Design review of a minibinder against (+)-lariciresinol reductase

This site on (+)-lariciresinol reductase, an enzyme of flowering plants, presents several kinds of chemistry at once. A binder has to cover nonpolar helix faces and aromatic side chains, satisfy the backbone of a beta strand, and accommodate the charged residues scattered among them. All structures and binding effects described here were predicted by computation, not measured.

Target sequence: MGDALEPGRITFDDKMVVRKAIGEANIPFTYVVANCFACYFLAGLCQLFQFLPARDSVVFLGDANQKAIFVDEDDIATYTIKTIDDPTTLNKTLHLRPPKNILSQKEVVQTWEKLIGKELQKSTLSKEDFLASMKEYGYEDQVGLGHYYNVCYEGCLANFEIGEDEEEASKLYPEVNYTTAEDYLKRYV

Starting binder, 94 residues: MDELPELLKANASELGDFYIIVVFPEVPPPNKERAERAREEIAEKVAELMKDIEKSVLIIIADPNGNFIPVFSGKTSPRLERFREELLRIFRRR

A model of the two together, with the target as the first chain:
Amino acid sequence: MGDALEPGRITFDDKMVVRKAIGEANIPFTYVVANCFACYFLAGLCQLFQFLPARDSVVFLGDANQKAIFVDEDDIATYTIKTIDDPTTLNKTLHLRPPKNILSQKEVVQTWEKLIGKELQKSTLSKEDFLASMKEYGYEDQVGLGHYYNVCYEGCLANFEIGEDEEEASKLYPEVNYTTAEDYLKRYV
Amino acid sequence: MDELPELLKANASELGDFYIIVVFPEVPPPNKERAERAREEIAEKVAELMKDIEKSVLIIIADPNGNFIPVFSGKTSPRLERFREELLRIFRRR
Repeated sequence: MGDALEPGRITFDDKMVVRKAIGEANIPFTYVVANCFACYFLAGLCQLFQFLPARDSVVFLGDANQKAIFVDEDDIATYTIKTIDDPTTLNKTLHLRPPKNILSQKEVVQTWEKLIGKELQKSTLSKEDFLASMKEYGYEDQVGLGHYYNVCYEGCLANFEIGEDEEEASKLYPEVNYTTAEDYLKRYV
Repeated sequence: MDELPELLKANASELGDFYIIVVFPEVPPPNKERAERAREEIAEKVAELMKDIEKSVLIIIADPNGNFIPVFSGKTSPRLERFREELLRIFRRR
């Protein structure tokens, strides 16, 4: 499923229009795909309305075990620039999946606890309560919240395979020292 | 977006590689403003890294809400400036 106004359906349609136009113009291309959270989500410990890491408690989304991918904004730019003039990415898709940043909320919180030397108290937001709270937002906000739900409660990023015409950025460009989740969280200690 | 194929065809000989970056998932609000900032930070960093690139490259940065930011490399010309303006109109969608 993933639709009753599937989060990202409008975005997928617009991306397909752009991809089609590039193909019709016969312009050389590379698609850089960052199906991920930007690293600013780490500051809130993957909580919807937290913008700084709490030092006493955290709300887990369900069992907090579903994996997500975190990529720093500067690293997205760096990997994108690396593809210019690189024949290995010509007319291909490059995925951004830095392996140290494929983490669950539980692992993010454990990293933070290690950094501050203190265990947080945990509570759980059930998927039912999340979905109920989602209804209090306008339609466009619900689209983004739906994506968040699918990742955090249903695990839509659990399995990943790269096709033979696709590359993974951290393997292709090992010289890029990407920001790890721990590096990012240290900024807040 | 209906105008995009003809615009690209008209300028194809002067364009380099195109890139689309999609950051998923994004969470509005209050993350809508942060998501917009993140997209802008990516675009600003890309523009900085492209300063000395002589090849004509168009990088298109997309967010999950269907907003697109085109970033161009190299020295500009009056023709390229017009092309940039037209892309911005098409991507902003009113």

Each step made one edit to the binder and was compared with the baseline, the best design up to that point. An edit was carried forward only if it ranked higher.

The first step, Arg34Glu in the binder's second helix, was predicted to be neutral. Arginine had rested against target Tyr40 and Phe51 and hydrogen-bonded to the Phe51 backbone, whereas glutamate kept only the packing with Phe51. Neither the positive charge nor that hydrogen bond appeared essential, and the starting design remained the baseline.

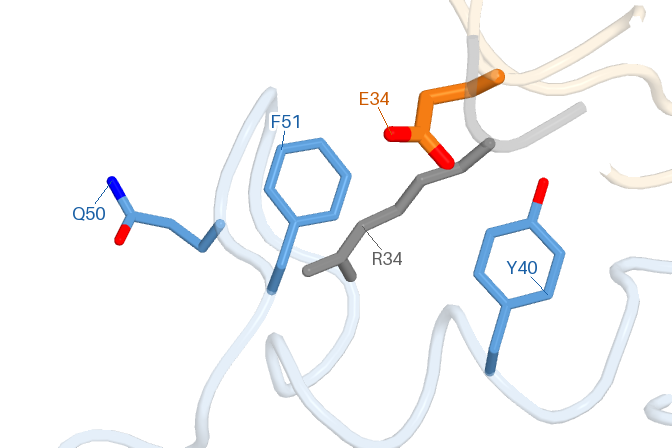
Arg34Glu, with the old side chain in gray, the new one in orange, and target Tyr40, Gln50 and Phe51 in blue. Dashes in these pictures mark polar contacts in a single prediction; some don't hold up in repeat predictions, and the text doesn't count them.

Phe18Leu, in the loop before the first strand, left predicted affinity about the same. The ring had only grazed target Ile27 and Pro28, and leucine settled against Ile27. Binder Glu26 also gained a salt bridge with target Lys15, but the added contacts brought no net advantage.

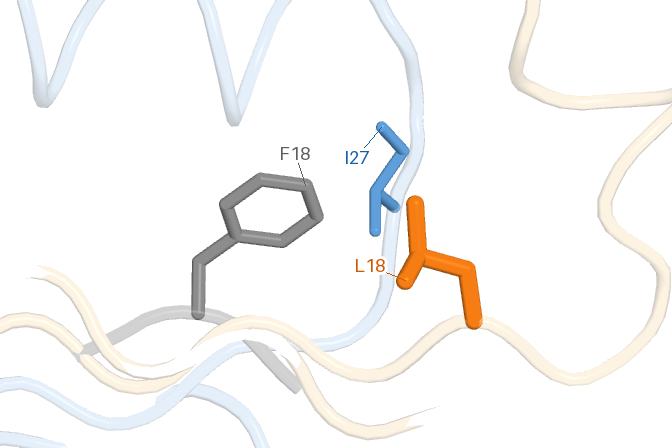
Phe18Leu beside target Ile27, with the old binder overlaid on the new pose.

In the first strand, Tyr19His was expected neither to help nor to hurt. Tyrosine had lain against target Thr30 and Ile84. Histidine hydrogen-bonded to Thr30 and the Ile84 backbone and touched target Pro28 and Phe29. Since interface hydrogen bonds replace bonds to water, the exchange may have been roughly even.

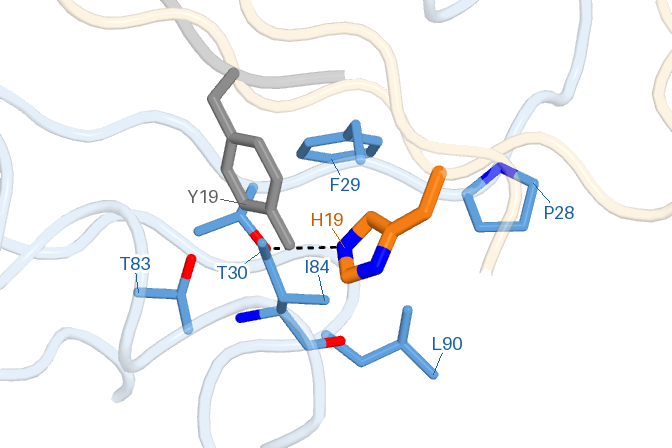
Tyr19His near target Pro28, Phe29, Thr30 and Ile84, with the old binder overlaid on the new pose.

The loop edit Pro64Val ranked level with the baseline. The backbone hydrogen bond to target Thr11 survived, and valine added a nonpolar contact with target Val143. The loop evidently did not depend on proline's rigidity here.

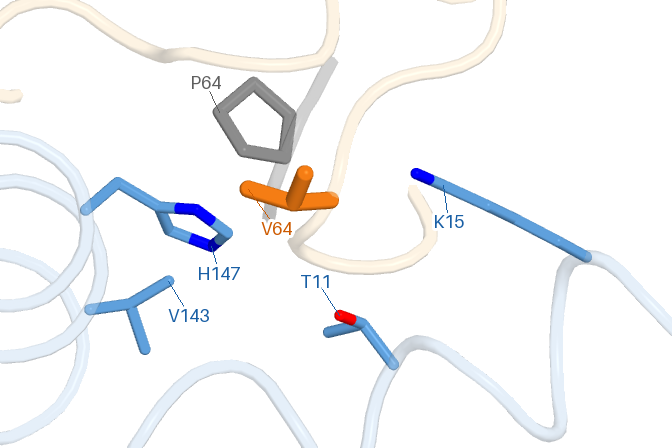
Pro64Val with target Thr11, Lys15, Val143 and His147.

Leu8Phe, in the first helix, made no appreciable difference to predicted affinity. Leucine had fitted against target Ala21, Ile22 and Ile27, while the larger ring met only Ile27. Binder Leu4 and Lys9 lost contacts too, suggesting that this helix could loosen its fit at little cost.

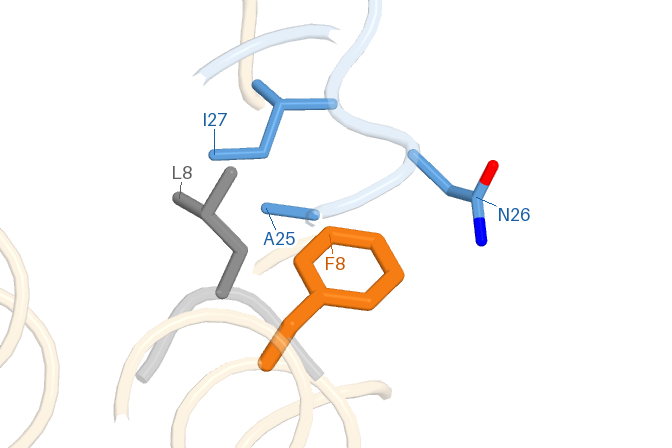
Leu8Phe near target Ala25, Asn26 and Ile27, with the old binder overlaid on the new pose.

For Lys45Leu in the second helix, the prediction was neutral. The side chain's contact moved from target Ala77 to Glu73 and Asp74. Leucine cannot complement those acids, but lysine had formed no salt bridge with them in the baseline, which may explain why its charge was dispensable.

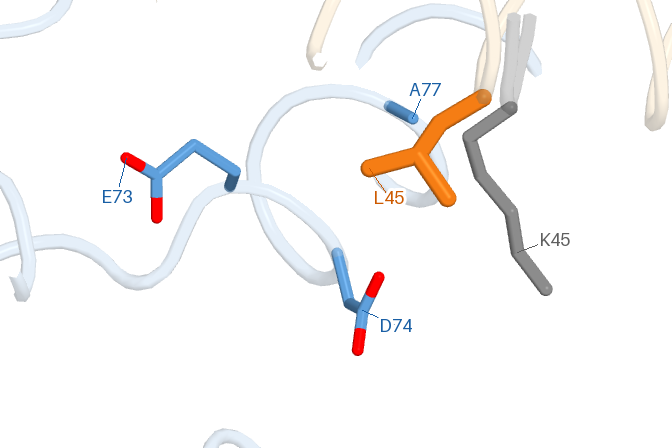
Lys45Leu with target Glu73, Asp74 and Ala77.

One turn earlier in that helix, Ile42Phe was predicted neither to stabilize nor to destabilize the complex. Isoleucine had contacted target Glu73 and Ile76, and phenylalanine lay over Ile76 and Ala77. The target helix seemed to have room for a ring without rewarding the extra bulk.

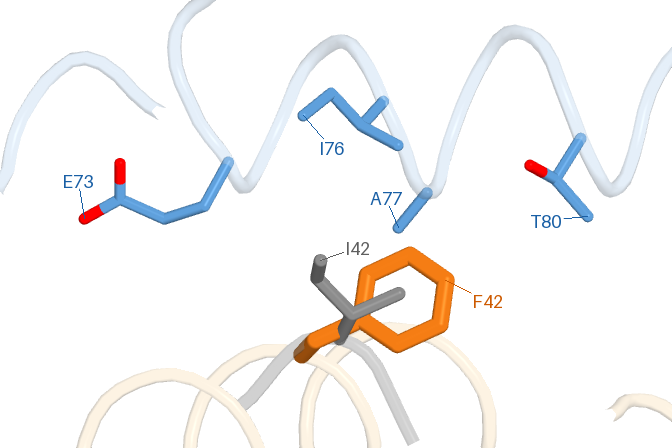
Ile42Phe with target Glu73, Ile76, Ala77 and Thr80.

Phe18His, back in the loop before the first strand, ranked about the same as the baseline. Phenylalanine's faint contact with target Ile27 and Pro28 gave way to no consistent contact at all. With phenylalanine, leucine and histidine all comparable, binder position 18 looked peripheral.

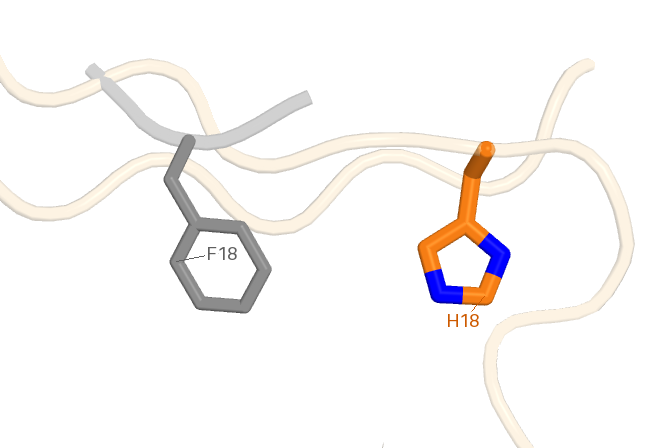
Phe18His, with the old binder overlaid on the new pose and no target residue close enough to draw.

With Asn31Thr, in the loop leading into the second helix, predicted affinity held steady. Asparagine had touched target Tyr40 and hydrogen-bonded to the backbone of target Leu48. Threonine gave up both and met target Phe49, which binder Pro30 ceased to touch. The loop appeared to redistribute its contacts without net gain.

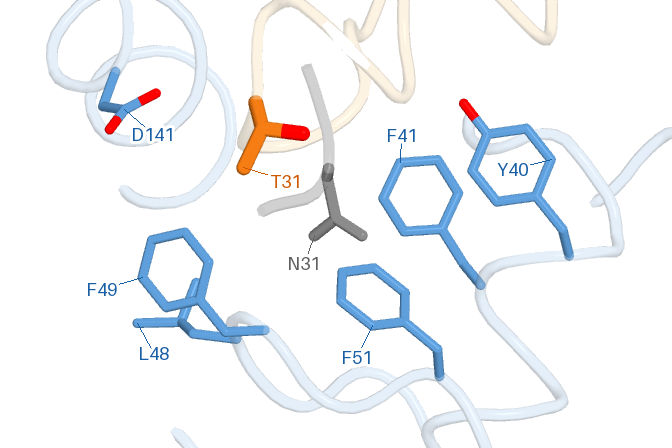
Asn31Thr among target Tyr40, Phe41, Leu48, Phe49 and Phe51.

Ile42Thr, in the second helix, was predicted to be neutral. Where isoleucine had sat against target Glu73 and Ile76, the smaller, more polar threonine only skimmed those residues and Phe37. Taken with the phenylalanine result, this suggested that side-chain size mattered little here.

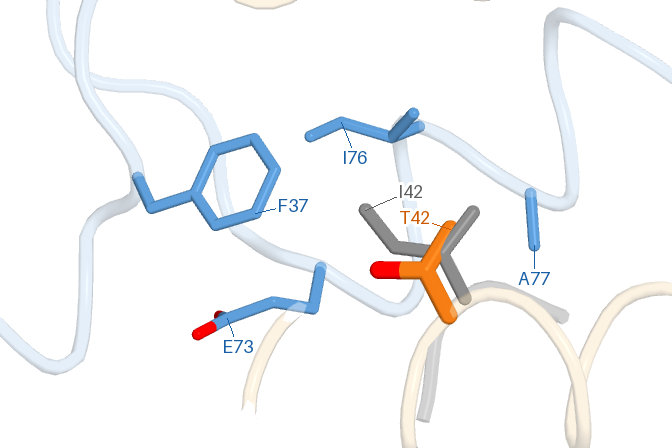
Ile42Thr with target Phe37, Glu73, Ile76 and Ala77.

Gly66Gln, in the third strand, had no clear effect on the ranking. Glycine had been marginally in contact with target Thr11 and Asp14, and glutamine found no lasting partner. Its amide apparently had nothing useful to reach.

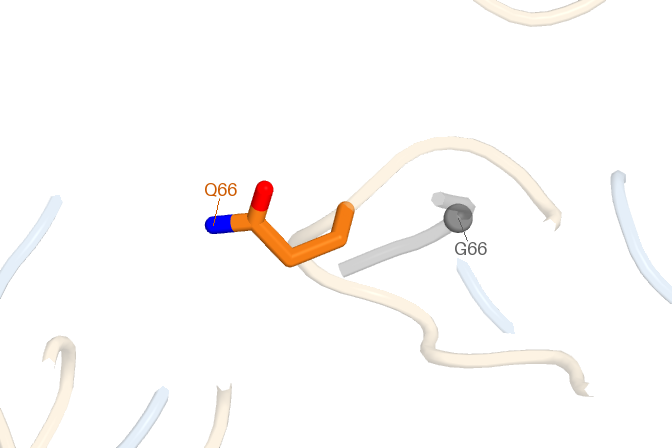
Gly66Gln, with the old binder overlaid on the new pose and no target residue close enough to draw.

Phe24Ile, in the first strand, was expected to leave binding essentially unchanged. Both residues contacted target Lys15 and paired through the backbone with target Ala34, and isoleucine extended that pairing to Val32. Such bonds need no aromatic ring, and beta-branched residues suit strands, which probably accounted for the tolerance.

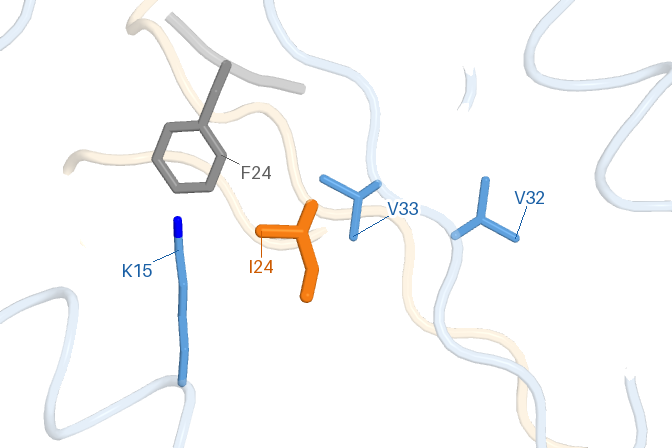
Phe24Ile near target Lys15, Val32 and Val33, with the old binder overlaid on the new pose.

In the first helix, Pro5Lys ranked alongside the baseline. Lysine retained proline's contact with target Ala21 and formed a salt bridge with target Glu24, while binder Lys9 lost its contact with that glutamate. One lysine may simply have displaced the other, and exposed salt bridges often contribute little.

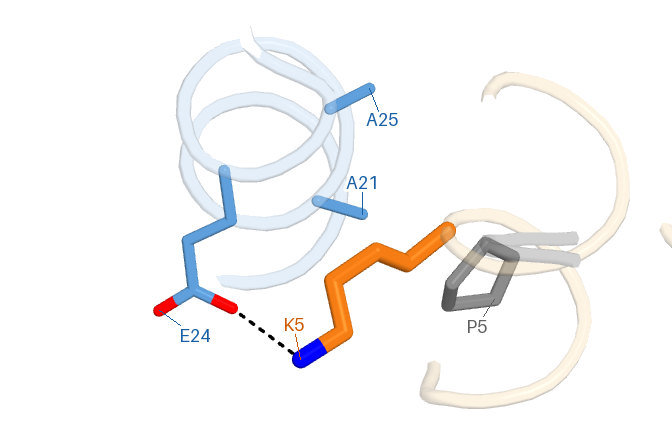
Pro5Lys with target Ala21, Glu24 and Ala25.

Phe91Ile, in the third helix, was also predicted to be neutral. Phenylalanine had scarcely reached target Val18, and isoleucine made no persistent contact. Binder Phe68 came away from target Asp14 and Val18 as well, suggesting that this edge of the interface was forgiving.

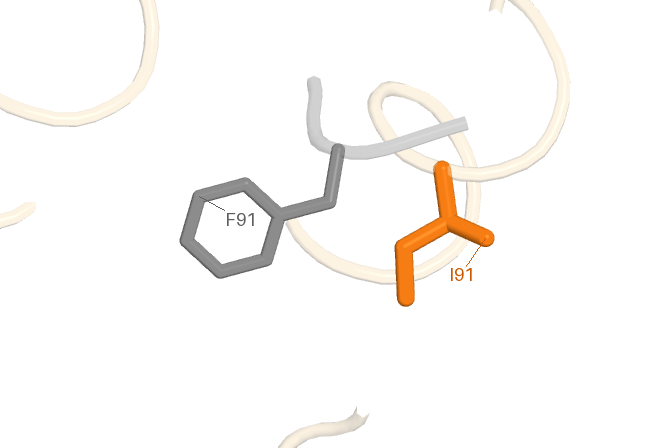
Phe91Ile, with the old binder overlaid on the new pose and no target residue close enough to draw.

Arg34His, in the second helix, was predicted to be beneficial and was carried forward as the new baseline. Histidine preserved arginine's packing with target Tyr40 and Phe51, added Phe49, and hydrogen-bonded to the backbone of target Gln50 instead of Phe51. Because glutamate had been neutral here, removing the positive charge was unlikely to be the explanation. More plausibly, a compact polar ring suited the aromatic cluster while still reaching the backbone. Binder Val23 and Phe24 also gained contacts, with target Phe37 and Val33 respectively, which may have contributed.

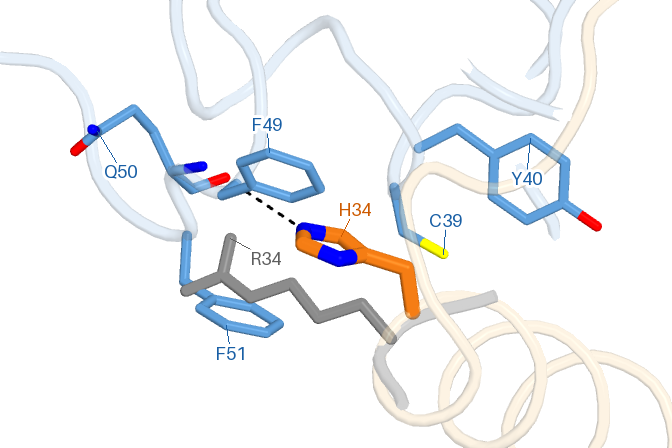
Arg34His with target Cys39, Tyr40, Phe49, Gln50 and Phe51.

Val27Pro, in the loop after the first strand of the His34 design, was predicted to destabilize the complex severely and was discarded. In this baseline, valine formed a backbone hydrogen bond with the backbone of target Asn35 and nestled against Asn35, Cys36, Phe41 and Tyr148. Proline kept Cys36 and Phe41 and reached target His147 and Val151, but lost Asn35 and Tyr148. The contacts just gained by binder Val23 and Phe24 also disappeared. Proline lacks an amide hydrogen and restricts backbone geometry, so it probably disrupted the pairing and disturbed the adjoining strand.

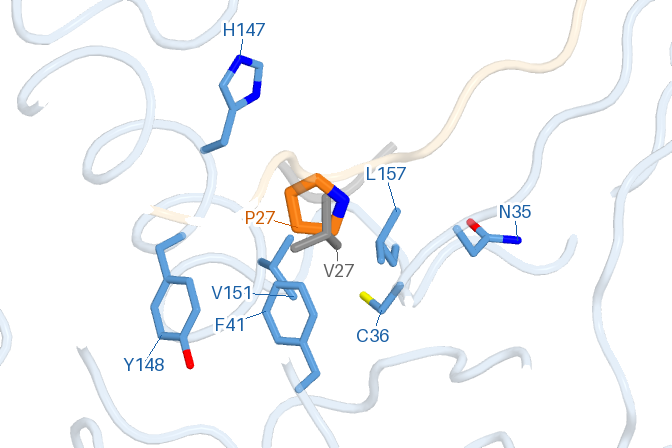
Val27Pro among target Asn35, Cys36, Phe41, His147, Tyr148 and Val151.

With Asp63His, in the second strand of the His34 baseline, predicted affinity increased, and the edit was kept. Aspartate had only brushed target Thr11, whereas histidine lay against target Tyr40 and hydrogen-bonded to it. A largely uncharged ring plausibly suited this aromatic neighborhood better than a carboxylate would. Contacts changed elsewhere too, with binder Val22 meeting target Val18 and binder Pro28 meeting target Gly144, so some of the benefit may have come from an adjusted pose.

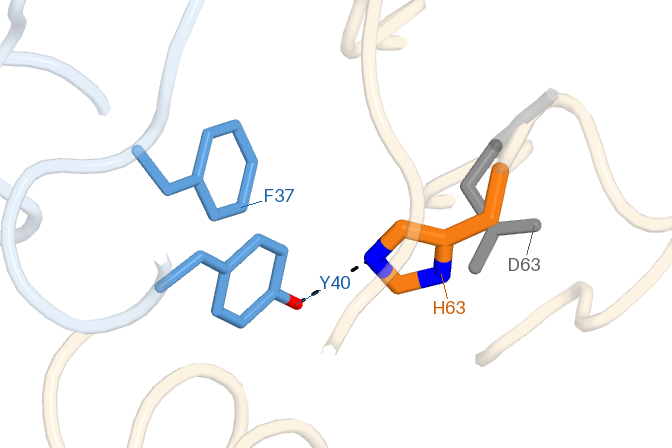
Asp63His with target Phe37 and Tyr40.

The best design overall carried Arg34His and Asp63His. It ranked far higher than the starting binder, and its interface was predicted with confidence.

Final binder: MDELPELLKANASELGDFYIIVVFPEVPPPNKEHAERAREEIAEKVAELMKDIEKSVLIIIAHPNGNFIPVFSGKTSPRLERFREELLRIFRRR

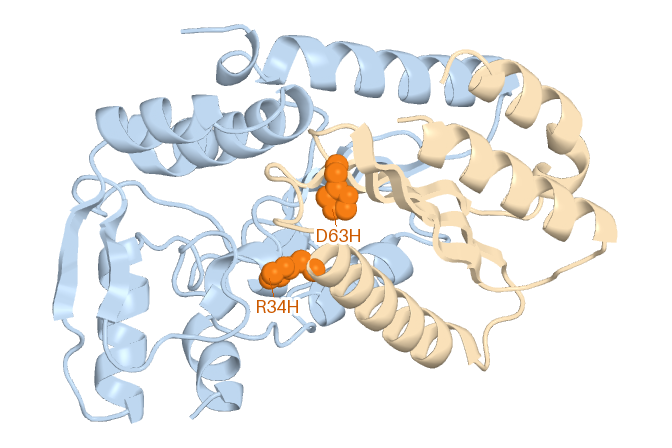
The final complex, with the target in pale blue, the binder in pale orange, and the side chains from Arg34His and Asp63His as orange spheres.

The predictions favored a binder that paired with the target's strand and engaged its aromatic patch. In the final model, binder Ile20, Val22, Phe24 and Glu26 made backbone hydrogen bonds along the target from Pro28 to Asn35, and binder Val27 lay against target Cys36, His147 and Tyr148. Nonpolar residues flanked this pairing, with binder Leu4 and Leu8 around target Ala21, and binder Val46, Leu49 and Met50 around target Ile81. Both predicted gains came from placing histidine, a ring able to pack and hydrogen-bond, beside target Tyr40. Binder His34 ended up against Tyr40 and Phe51, without its earlier Phe49 and Gln50 contacts, while His63 supplied a hydrogen bond to Tyr40.

The preferred pattern was therefore histidine at binder positions 34 and 63, a nonpolar first strand with its backbone free to pair, and valine at 27, where proline was the substitution to avoid. Resizing binder positions 8 and 42, adding a salt bridge at 5, or varying the peripheral positions 18, 66 and 91 offered no predicted advantage.